The target was glutathione S-transferase alpha from Brachionus koreanus.

Target sequence: MTAVLYYFDGRGKAEIVRLAMAAANIPFTQEFVREKKQFETMRAEGKLLFGQLPMVEYEGHHLVQSGSMARFFAEQGGLIGSNEEEKLKIDILFEGTRDFNSAFMPYGFLGFKEVLDNAKATAMPRYLPIYNFILSRNGSNGYMVGSKLSLADLGLLEVVLTIEELLGEEELN

Starting nanobody, numbered sequentially along the chain: QVQLVESGGGLVQAGGSLRLSCAASGFVIFGLNMAWYRQAPGKEREWVAAIDLMDDITKYADSVKGRFTISRDNAKNTVYLQMNSLKPEDTAVYYCYVYYYGDYWGQGTQVTVSA

Structure prediction before any mutation:
Amino acid sequence: MTAVLYYFDGRGKAEIVRLAMAAANIPFTQEFVREKKQFETMRAEGKLLFGQLPMVEYEGHHLVQSGSMARFFAEQGGLIGSNEEEKLKIDILFEGTRDFNSAFMPYGFLGFKEVLDNAKATAMPRYLPIYNFILSRNGSNGYMVGSKLSLADLGLLEVVLTIEELLGEEELN
Amino acid sequence: QVQLVESGGGLVQAGGSLRLSCAASGFVIFGLNMAWYRQAPGKEREWVAAIDLMDDITKYADSVKGRFTISRDNAKNTVYLQMNSLKPEDTAVYYCYVYYYGDYWGQGTQVTVSA
Repeated sequence: MTAVLYYFDGRGKAEIVRLAMAAANIPFTQEFVREKKQFETMRAEGKLLFGQLPMVEYEGHHLVQSGSMARFFAEQGGLIGSNEEEKLKIDILFEGTRDFNSAFMPYGFLGFKEVLDNAKATAMPRYLPIYNFILSRNGSNGYMVGSKLSLADLGLLEVVLTIEELLGEEELN
Repeated sequence: QVQLVESGGGLVQAGGSLRLSCAASGFVIFGLNMAWYRQAPGKEREWVAAIDLMDDITKYADSVKGRFTISRDNAKNTVYLQMNSLKPEDTAVYYCYVYYYGDYWGQGTQVTVSA
């Protein structure tokens, strides 16, 4: 049952997978890929279906795609809802957090100020009020759906951590 | 501790070439996006070029496309900016940049292009 997470030395696209495995009580170790030769060997051996990291080695499989891995591990931990209605709501809200977080993903690559200015002008006003409203409408119990932690909450936590890291805590108040 | 040290700046005539180096220490550059920025006197620091974490895909500011090339040597833990066909407008302090659990900048290297 022990998973091995392979990613570069950073949070990046692996962070949602880390959050999902931790919340699901799935024990895992991390292997940081710091050498280009190591990465290219993994590609050549066919361990990376689309040639990308993160990858999780789990029960004889090489799992890829951070959103799919997060869903898979969240399901193992009972974090995807108690019925069909909750499951749908959680999936919709999780996908929203993926879109929201993606506004910050070009950071450090395409021009620092432009990426952050665009995210503050478009993504933040599009998503933050909606997630705040959803939390308040769910009885202010700390969860977006139902009475316990779900994948949707983990997706929101990832975005909040991204915003804190890049823009500071004050942007979230 | 994380450190970036730029070198290779200097005075060059318009149409000339320079190669800037950014030596990194305290971390491994493979698996990280790396970038060059520049700041001309009286202007804001502006993005110049970047190289992506995975496949070394490169992107450039419009003002330098076709003239500048970013590359890296993972064995030397060093990022380069090859600057060709230099113009007086390229005169600036050039900074190496990485995001690695936070923002890190080098101290800069001066490039001066005379007419």

All structures and effects described here came from computation, not from experiment.

The first variant carried Y101L in CDR3. Y101 had packed against the target's D9, G10 and R11, with hydrogen bonds to D9 and the G10 backbone. The variant was expected to be a much weaker binder than its parent, the starting design. No reliable pose emerged, but leucine's inability to form side-chain hydrogen bonds was a plausible cause.

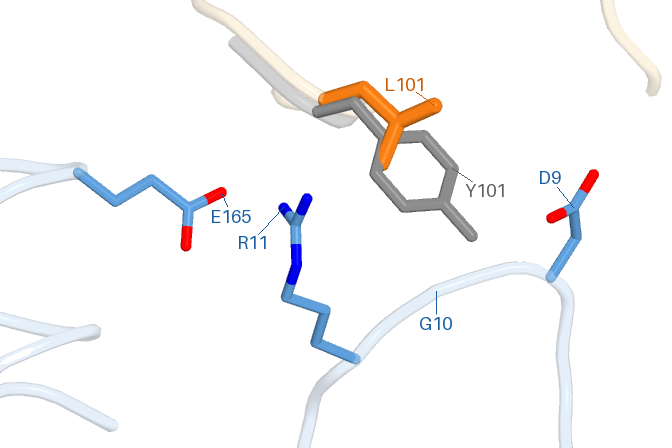
Y101L overlaid on the parent's pose near target D9, G10, R11 and E165, with the old side chain gray, the new one orange and target residues blue. Dashes in these pictures mark polar contacts in a single prediction; the text follows the consensus of the predictions, so the two can differ.

In CDR2, D52Y replaced an aspartate that lay against the target's F109. This was predicted to impair binding severely. The tyrosine contacted target G108 instead, and the pose shifted, costing the framework residue W47 its hydrogen bond to the F109 backbone. The ring was probably too bulky for the original arrangement.

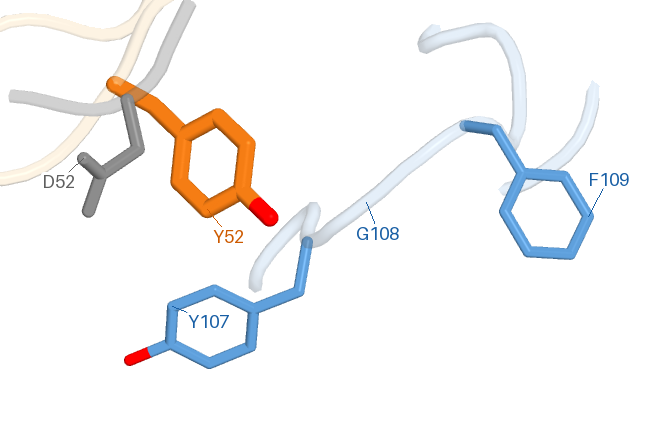
D52Y with target Y107, G108 and F109.

D56T changed a CDR2 residue that only grazed the target's K36. The substitution was predicted to be deleterious. Threonine made no lasting contact, the binder's D55 switched its salt bridge from target R43 to K36, and its M54 lost target Q52. Two neighboring aspartates may have served these two basic residues better than one.

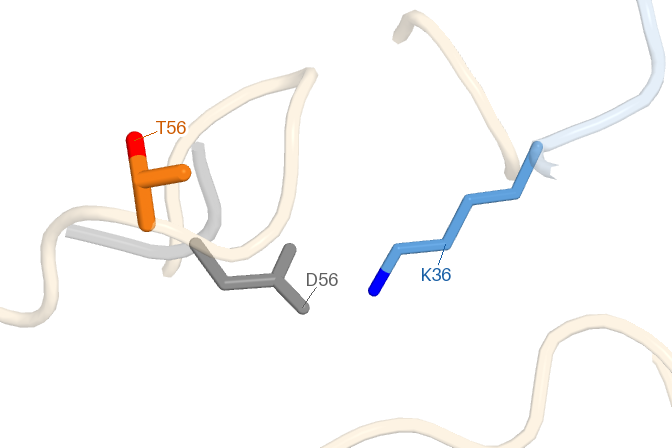
D56T beside target K36.

Y100R altered the CDR3 tyrosine that packed against and hydrogen-bonded to the target's D9. A much weaker binder was expected. The complex could not be modelled with confidence, so the cause was unclear, but a charge opposite to that of D9 was evidently not enough to replace the ring.

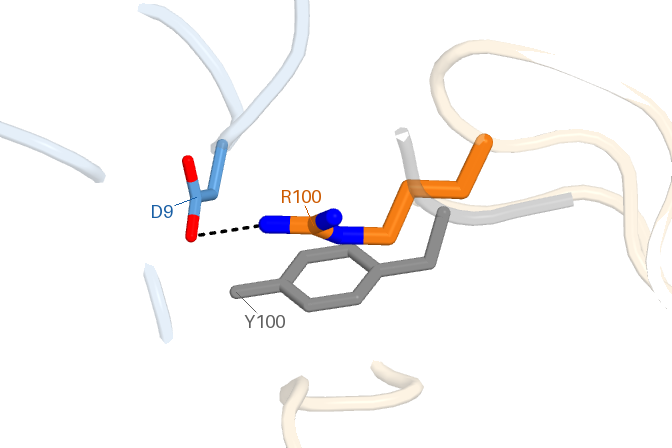
Y100R beside target D9.

N33G removed a CDR1 side chain that rested on the target's F109, and was predicted to impair binding. Glycine scarcely reached F109, and the framework residue Y37 stopped packing against target F112. Lost packing and a more flexible backbone could both have contributed.

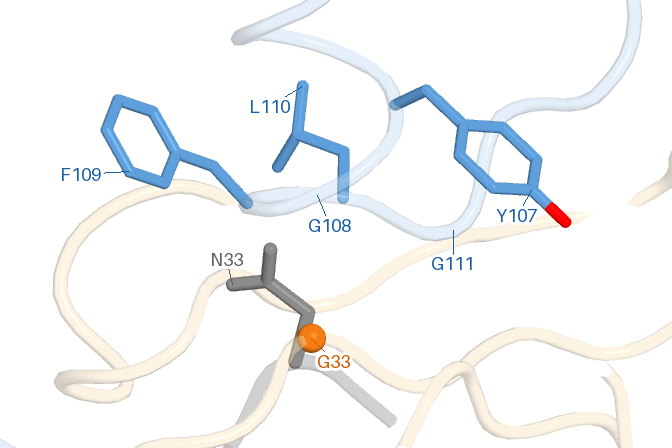
N33G with the target stretch from Y107 to G111.

D103Q replaced a CDR3 aspartate that hydrogen-bonded to the target's Y107. This variant was expected to be a stronger binder and became the parent. Glutamine itself made no steady contact, but the surrounding interface rearranged. The binder's Y37 gained hydrogen bonds to the backbone of target L110 and G111, its N33 moved from F109 to L110, and its W47 gave up contacts with F109 and G111. The benefit therefore seemed indirect, perhaps arising from a better fit to this target segment.

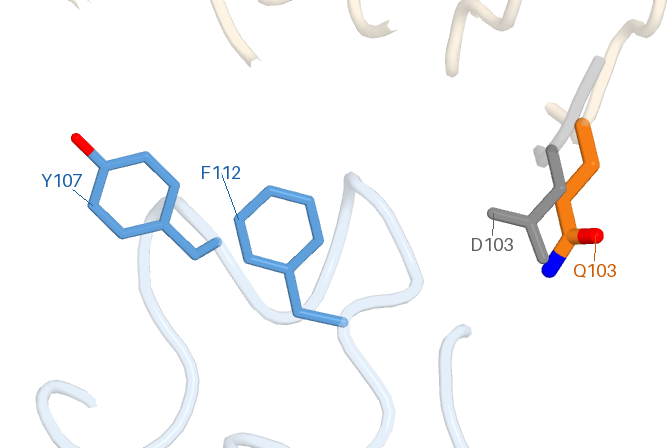
D103Q with target Y107 and F112.

On the new parent, Y101H replaced the tyrosine that packed on target D9 and G10 and hydrogen-bonded to both. The prediction was that binding would be impaired. Histidine kept a hydrogen bond to D9 but lost the packing and the bond to the G10 backbone, probably because its shorter side chain could not span both residues.

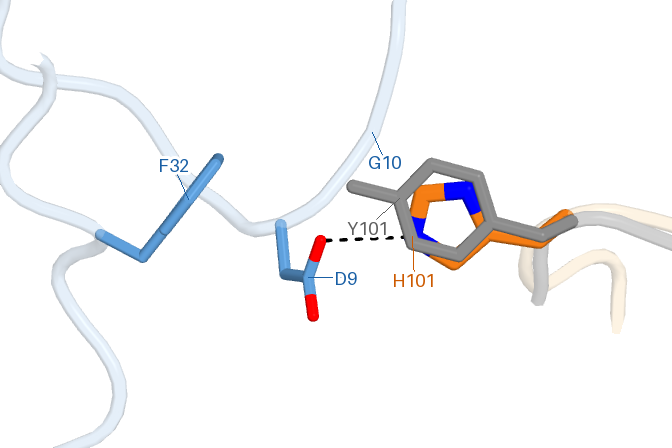
Y101H with target D9, G10 and F32.

Y100H made the same exchange one residue earlier, where tyrosine packed on target D9 and shared a hydrogen bond with it. It was predicted to be neutral and was not kept. Histidine preserved the packing without the hydrogen bond, suggesting that a flat ring against D9 mattered more here than the hydroxyl.

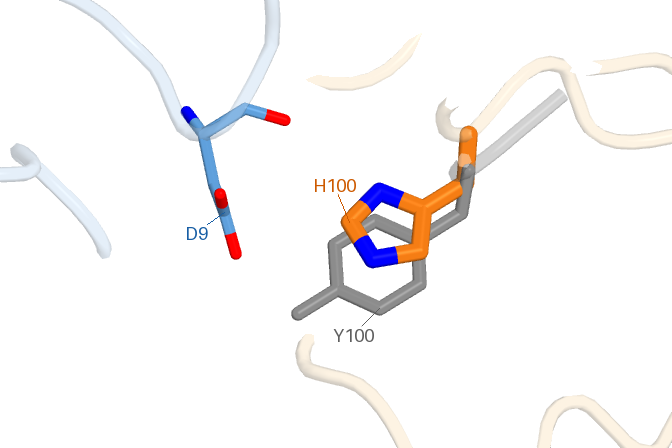
Y100H beside target D9.

G31Y added a side chain in CDR1, where glycine had only brushed the target's F8. The change was predicted to be strongly deleterious. Tyrosine packed on F8 and D9 and hydrogen-bonded to the D9 backbone, but three contacts elsewhere disappeared: binder F30 with target F39, binder M54 with target Q52, and the salt bridge from binder D55 to target R43. The added bulk may have pushed the neighboring loops out of place.

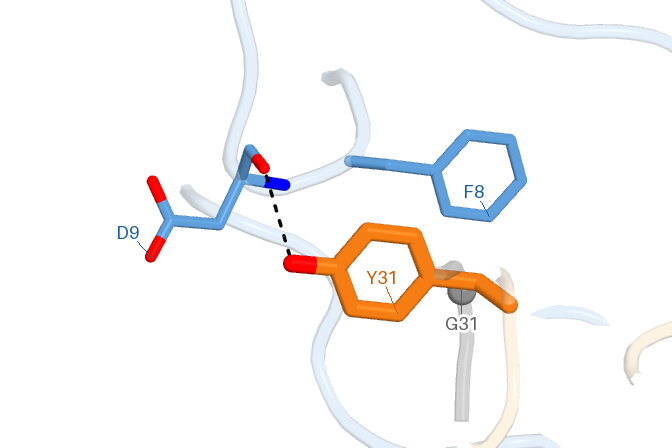
G31Y with target F8 and D9.

V28T introduced a hydroxyl into a CDR1 residue that lay against the target's R34. Binding was predicted to be essentially unchanged, and the parent kept valine. Threonine, which has nearly the same shape, packed on R34 as well, so the added polarity appeared to matter little.

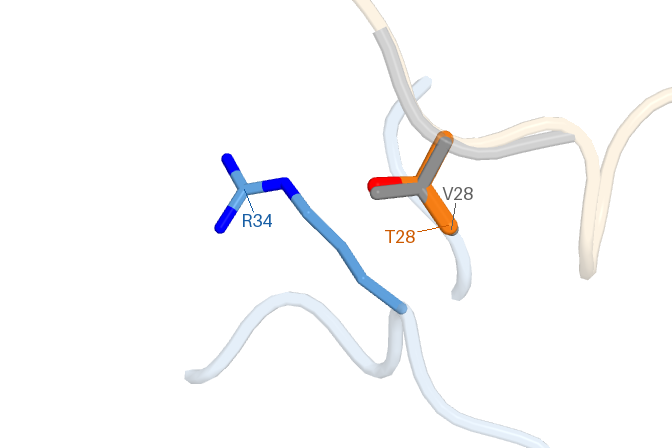
V28T beside target R34.

Y101F removed only the hydroxyl from the tyrosine that hydrogen-bonded to target D9 and the G10 backbone. This variant was expected to be a far weaker binder. Phenylalanine packed on G10 and R11 but made neither hydrogen bond. Together with the leucine and histidine results, this pointed to polar contact with D9 as a central role of position 101.

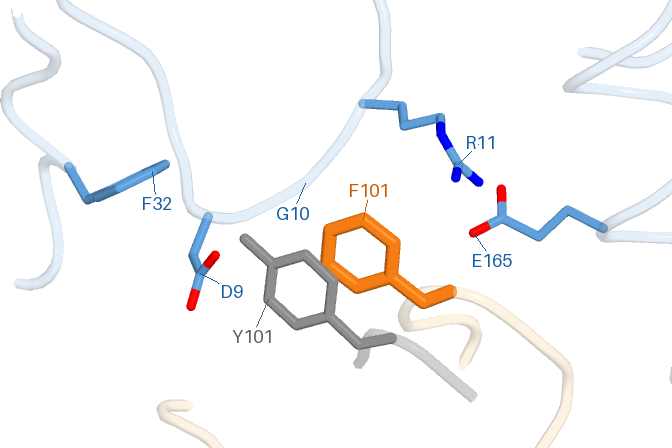
Y101F with target D9, G10, R11, F32 and E165.

With Y100V, a small branched residue took the place of the ring that packed on and hydrogen-bonded to target D9. Binding was predicted to be greatly impaired. Valine hardly reached D9, and in CDR2, L53, M54 and D55 lost their contacts with target F8, Q52 and R43, respectively. A new hydrogen bond from binder Q103 to the target's L166 backbone did not compensate. The ring at position 100 may have helped to seat the wider interface.

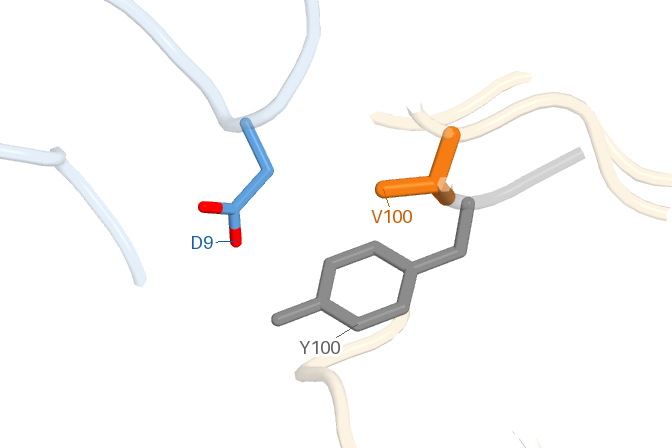
Y100V beside target D9.

A35L enlarged a CDR1 residue that made only glancing contact with the target's L110. The predicted effect was neutral, and the substitution was not carried forward. Leucine merely skimmed target F112. The binder's A50 and K59 gained packing on F109 and its D56 formed a salt bridge with K36, while its N33 and Y37 lost contacts with L110 and its Y97 lost a hydrogen bond to the F109 backbone. These gains and losses apparently balanced.

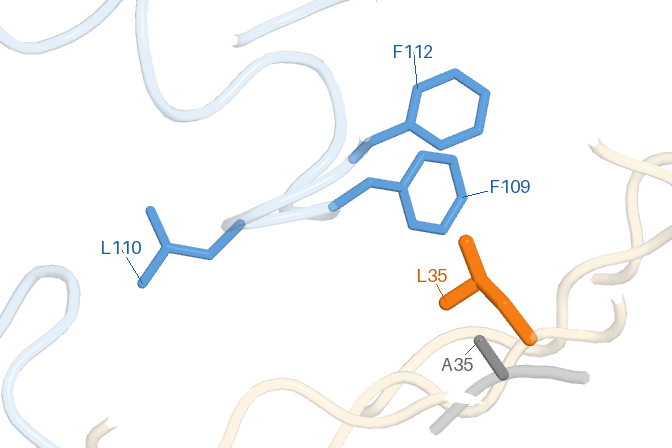
A35L with target F109, L110 and F112.

L32K replaced a CDR1 leucine at the very edge of contact with the target's D9. It was predicted to improve binding, and this variant became the parent. Lysine packed against D9. No salt bridge was seen, but a long, positively charged side chain likely suited the acidic neighbor better than leucine had.

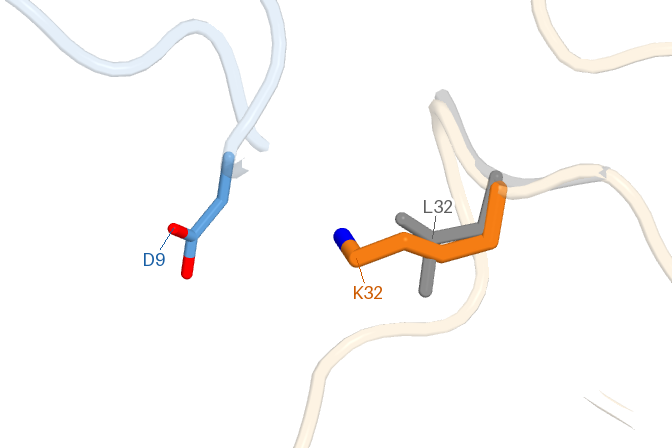
L32K beside target D9.

K32D then reversed the charge of that lysine lying against target D9. The substitution was predicted to be highly deleterious. The shorter aspartate made almost no contact, and its negative charge was probably repelled by D9, consistent with the reading of L32K.

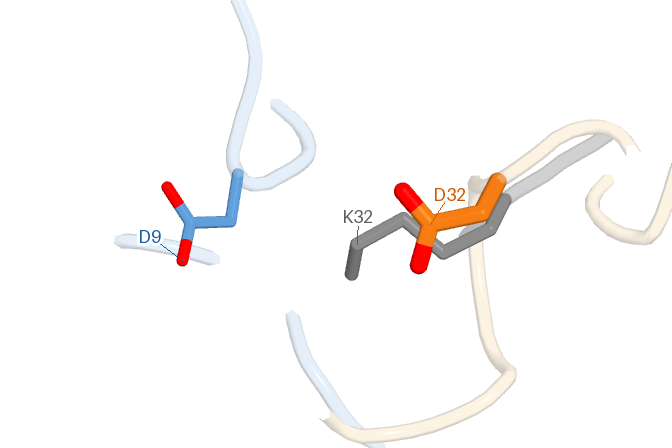
K32D beside target D9.

Y101R put a positive charge in place of the tyrosine that packed on and hydrogen-bonded to target D9 and G10. The variant was expected to be a weaker binder. Arginine formed a salt bridge with D9 but lost the G10 contacts. Elsewhere, the binder's D55 moved from target R43 to K36, its D56 paired with R43, and its Y37 and K59 lost contacts with L110 and Y107, respectively. Like histidine, arginine seemed to supply only part of what tyrosine offered.

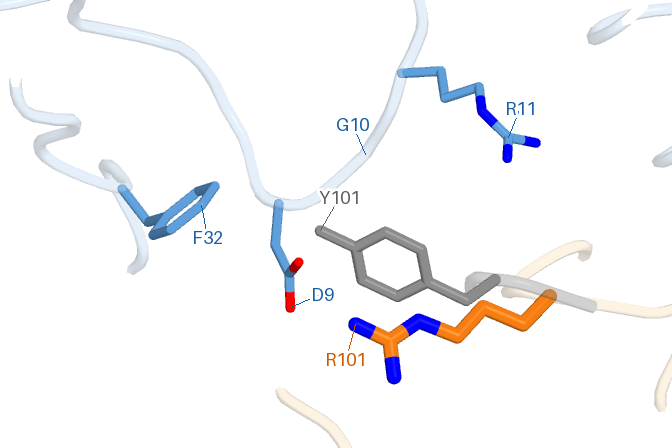
Y101R with target D9, G10, R11 and F32.

The best design overall combined D103Q and L32K. It had a confidently modelled interface and was expected to be a much stronger binder than the starting nanobody.

Final sequence: QVQLVESGGGLVQAGGSLRLSCAASGFVIFGKNMAWYRQAPGKEREWVAAIDLMDDITKYADSVKGRFTISRDNAKNTVYLQMNSLKPEDTAVYYCYVYYYGQYWGQGTQVTVSA

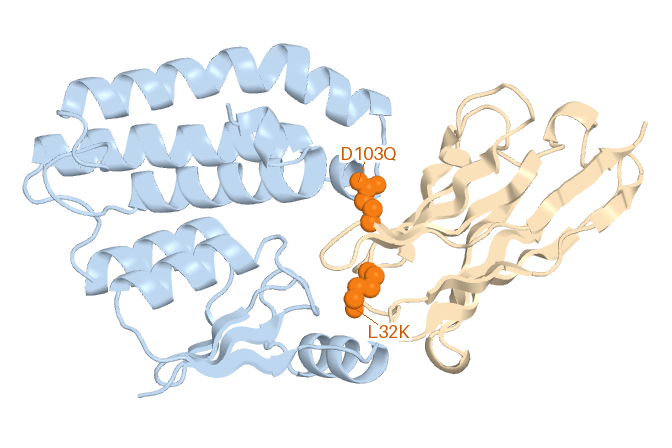
The final complex, with the target pale blue, the binder pale orange and the side chains that differ from the start shown as orange spheres.

The predictions favored a binder that surrounded the target's D9 with three side chains. Position 101 called for tyrosine, which both packed and hydrogen-bonded at D9 and G10; polar replacements were deleterious and nonpolar ones more so. Position 100 needed a ring, either tyrosine or histidine, rather than valine or arginine. Position 32 favored lysine and strongly disfavored aspartate.

Nearby, the binder's F30, L53 and M54 provided hydrophobic packing around target F8, with F30 and M54 also reaching F39, although none of the three was varied. The acidic pair D55 and D56 met target R43 and K36, and position 28 accepted valine or threonine against R34. On the target's Y107 to F112 segment, the model favored backbone hydrogen bonds from the binder's Y37 and Y97 and packing from its N33, W47 and A50, with its Y99 also reaching target E165 and L166. Glutamine was preferred to aspartate at binder position 103 despite making no steady contact. The predictions argued against bulky rings at positions 31 and 52, stripping the side chain from position 33, and removing the charge at position 56.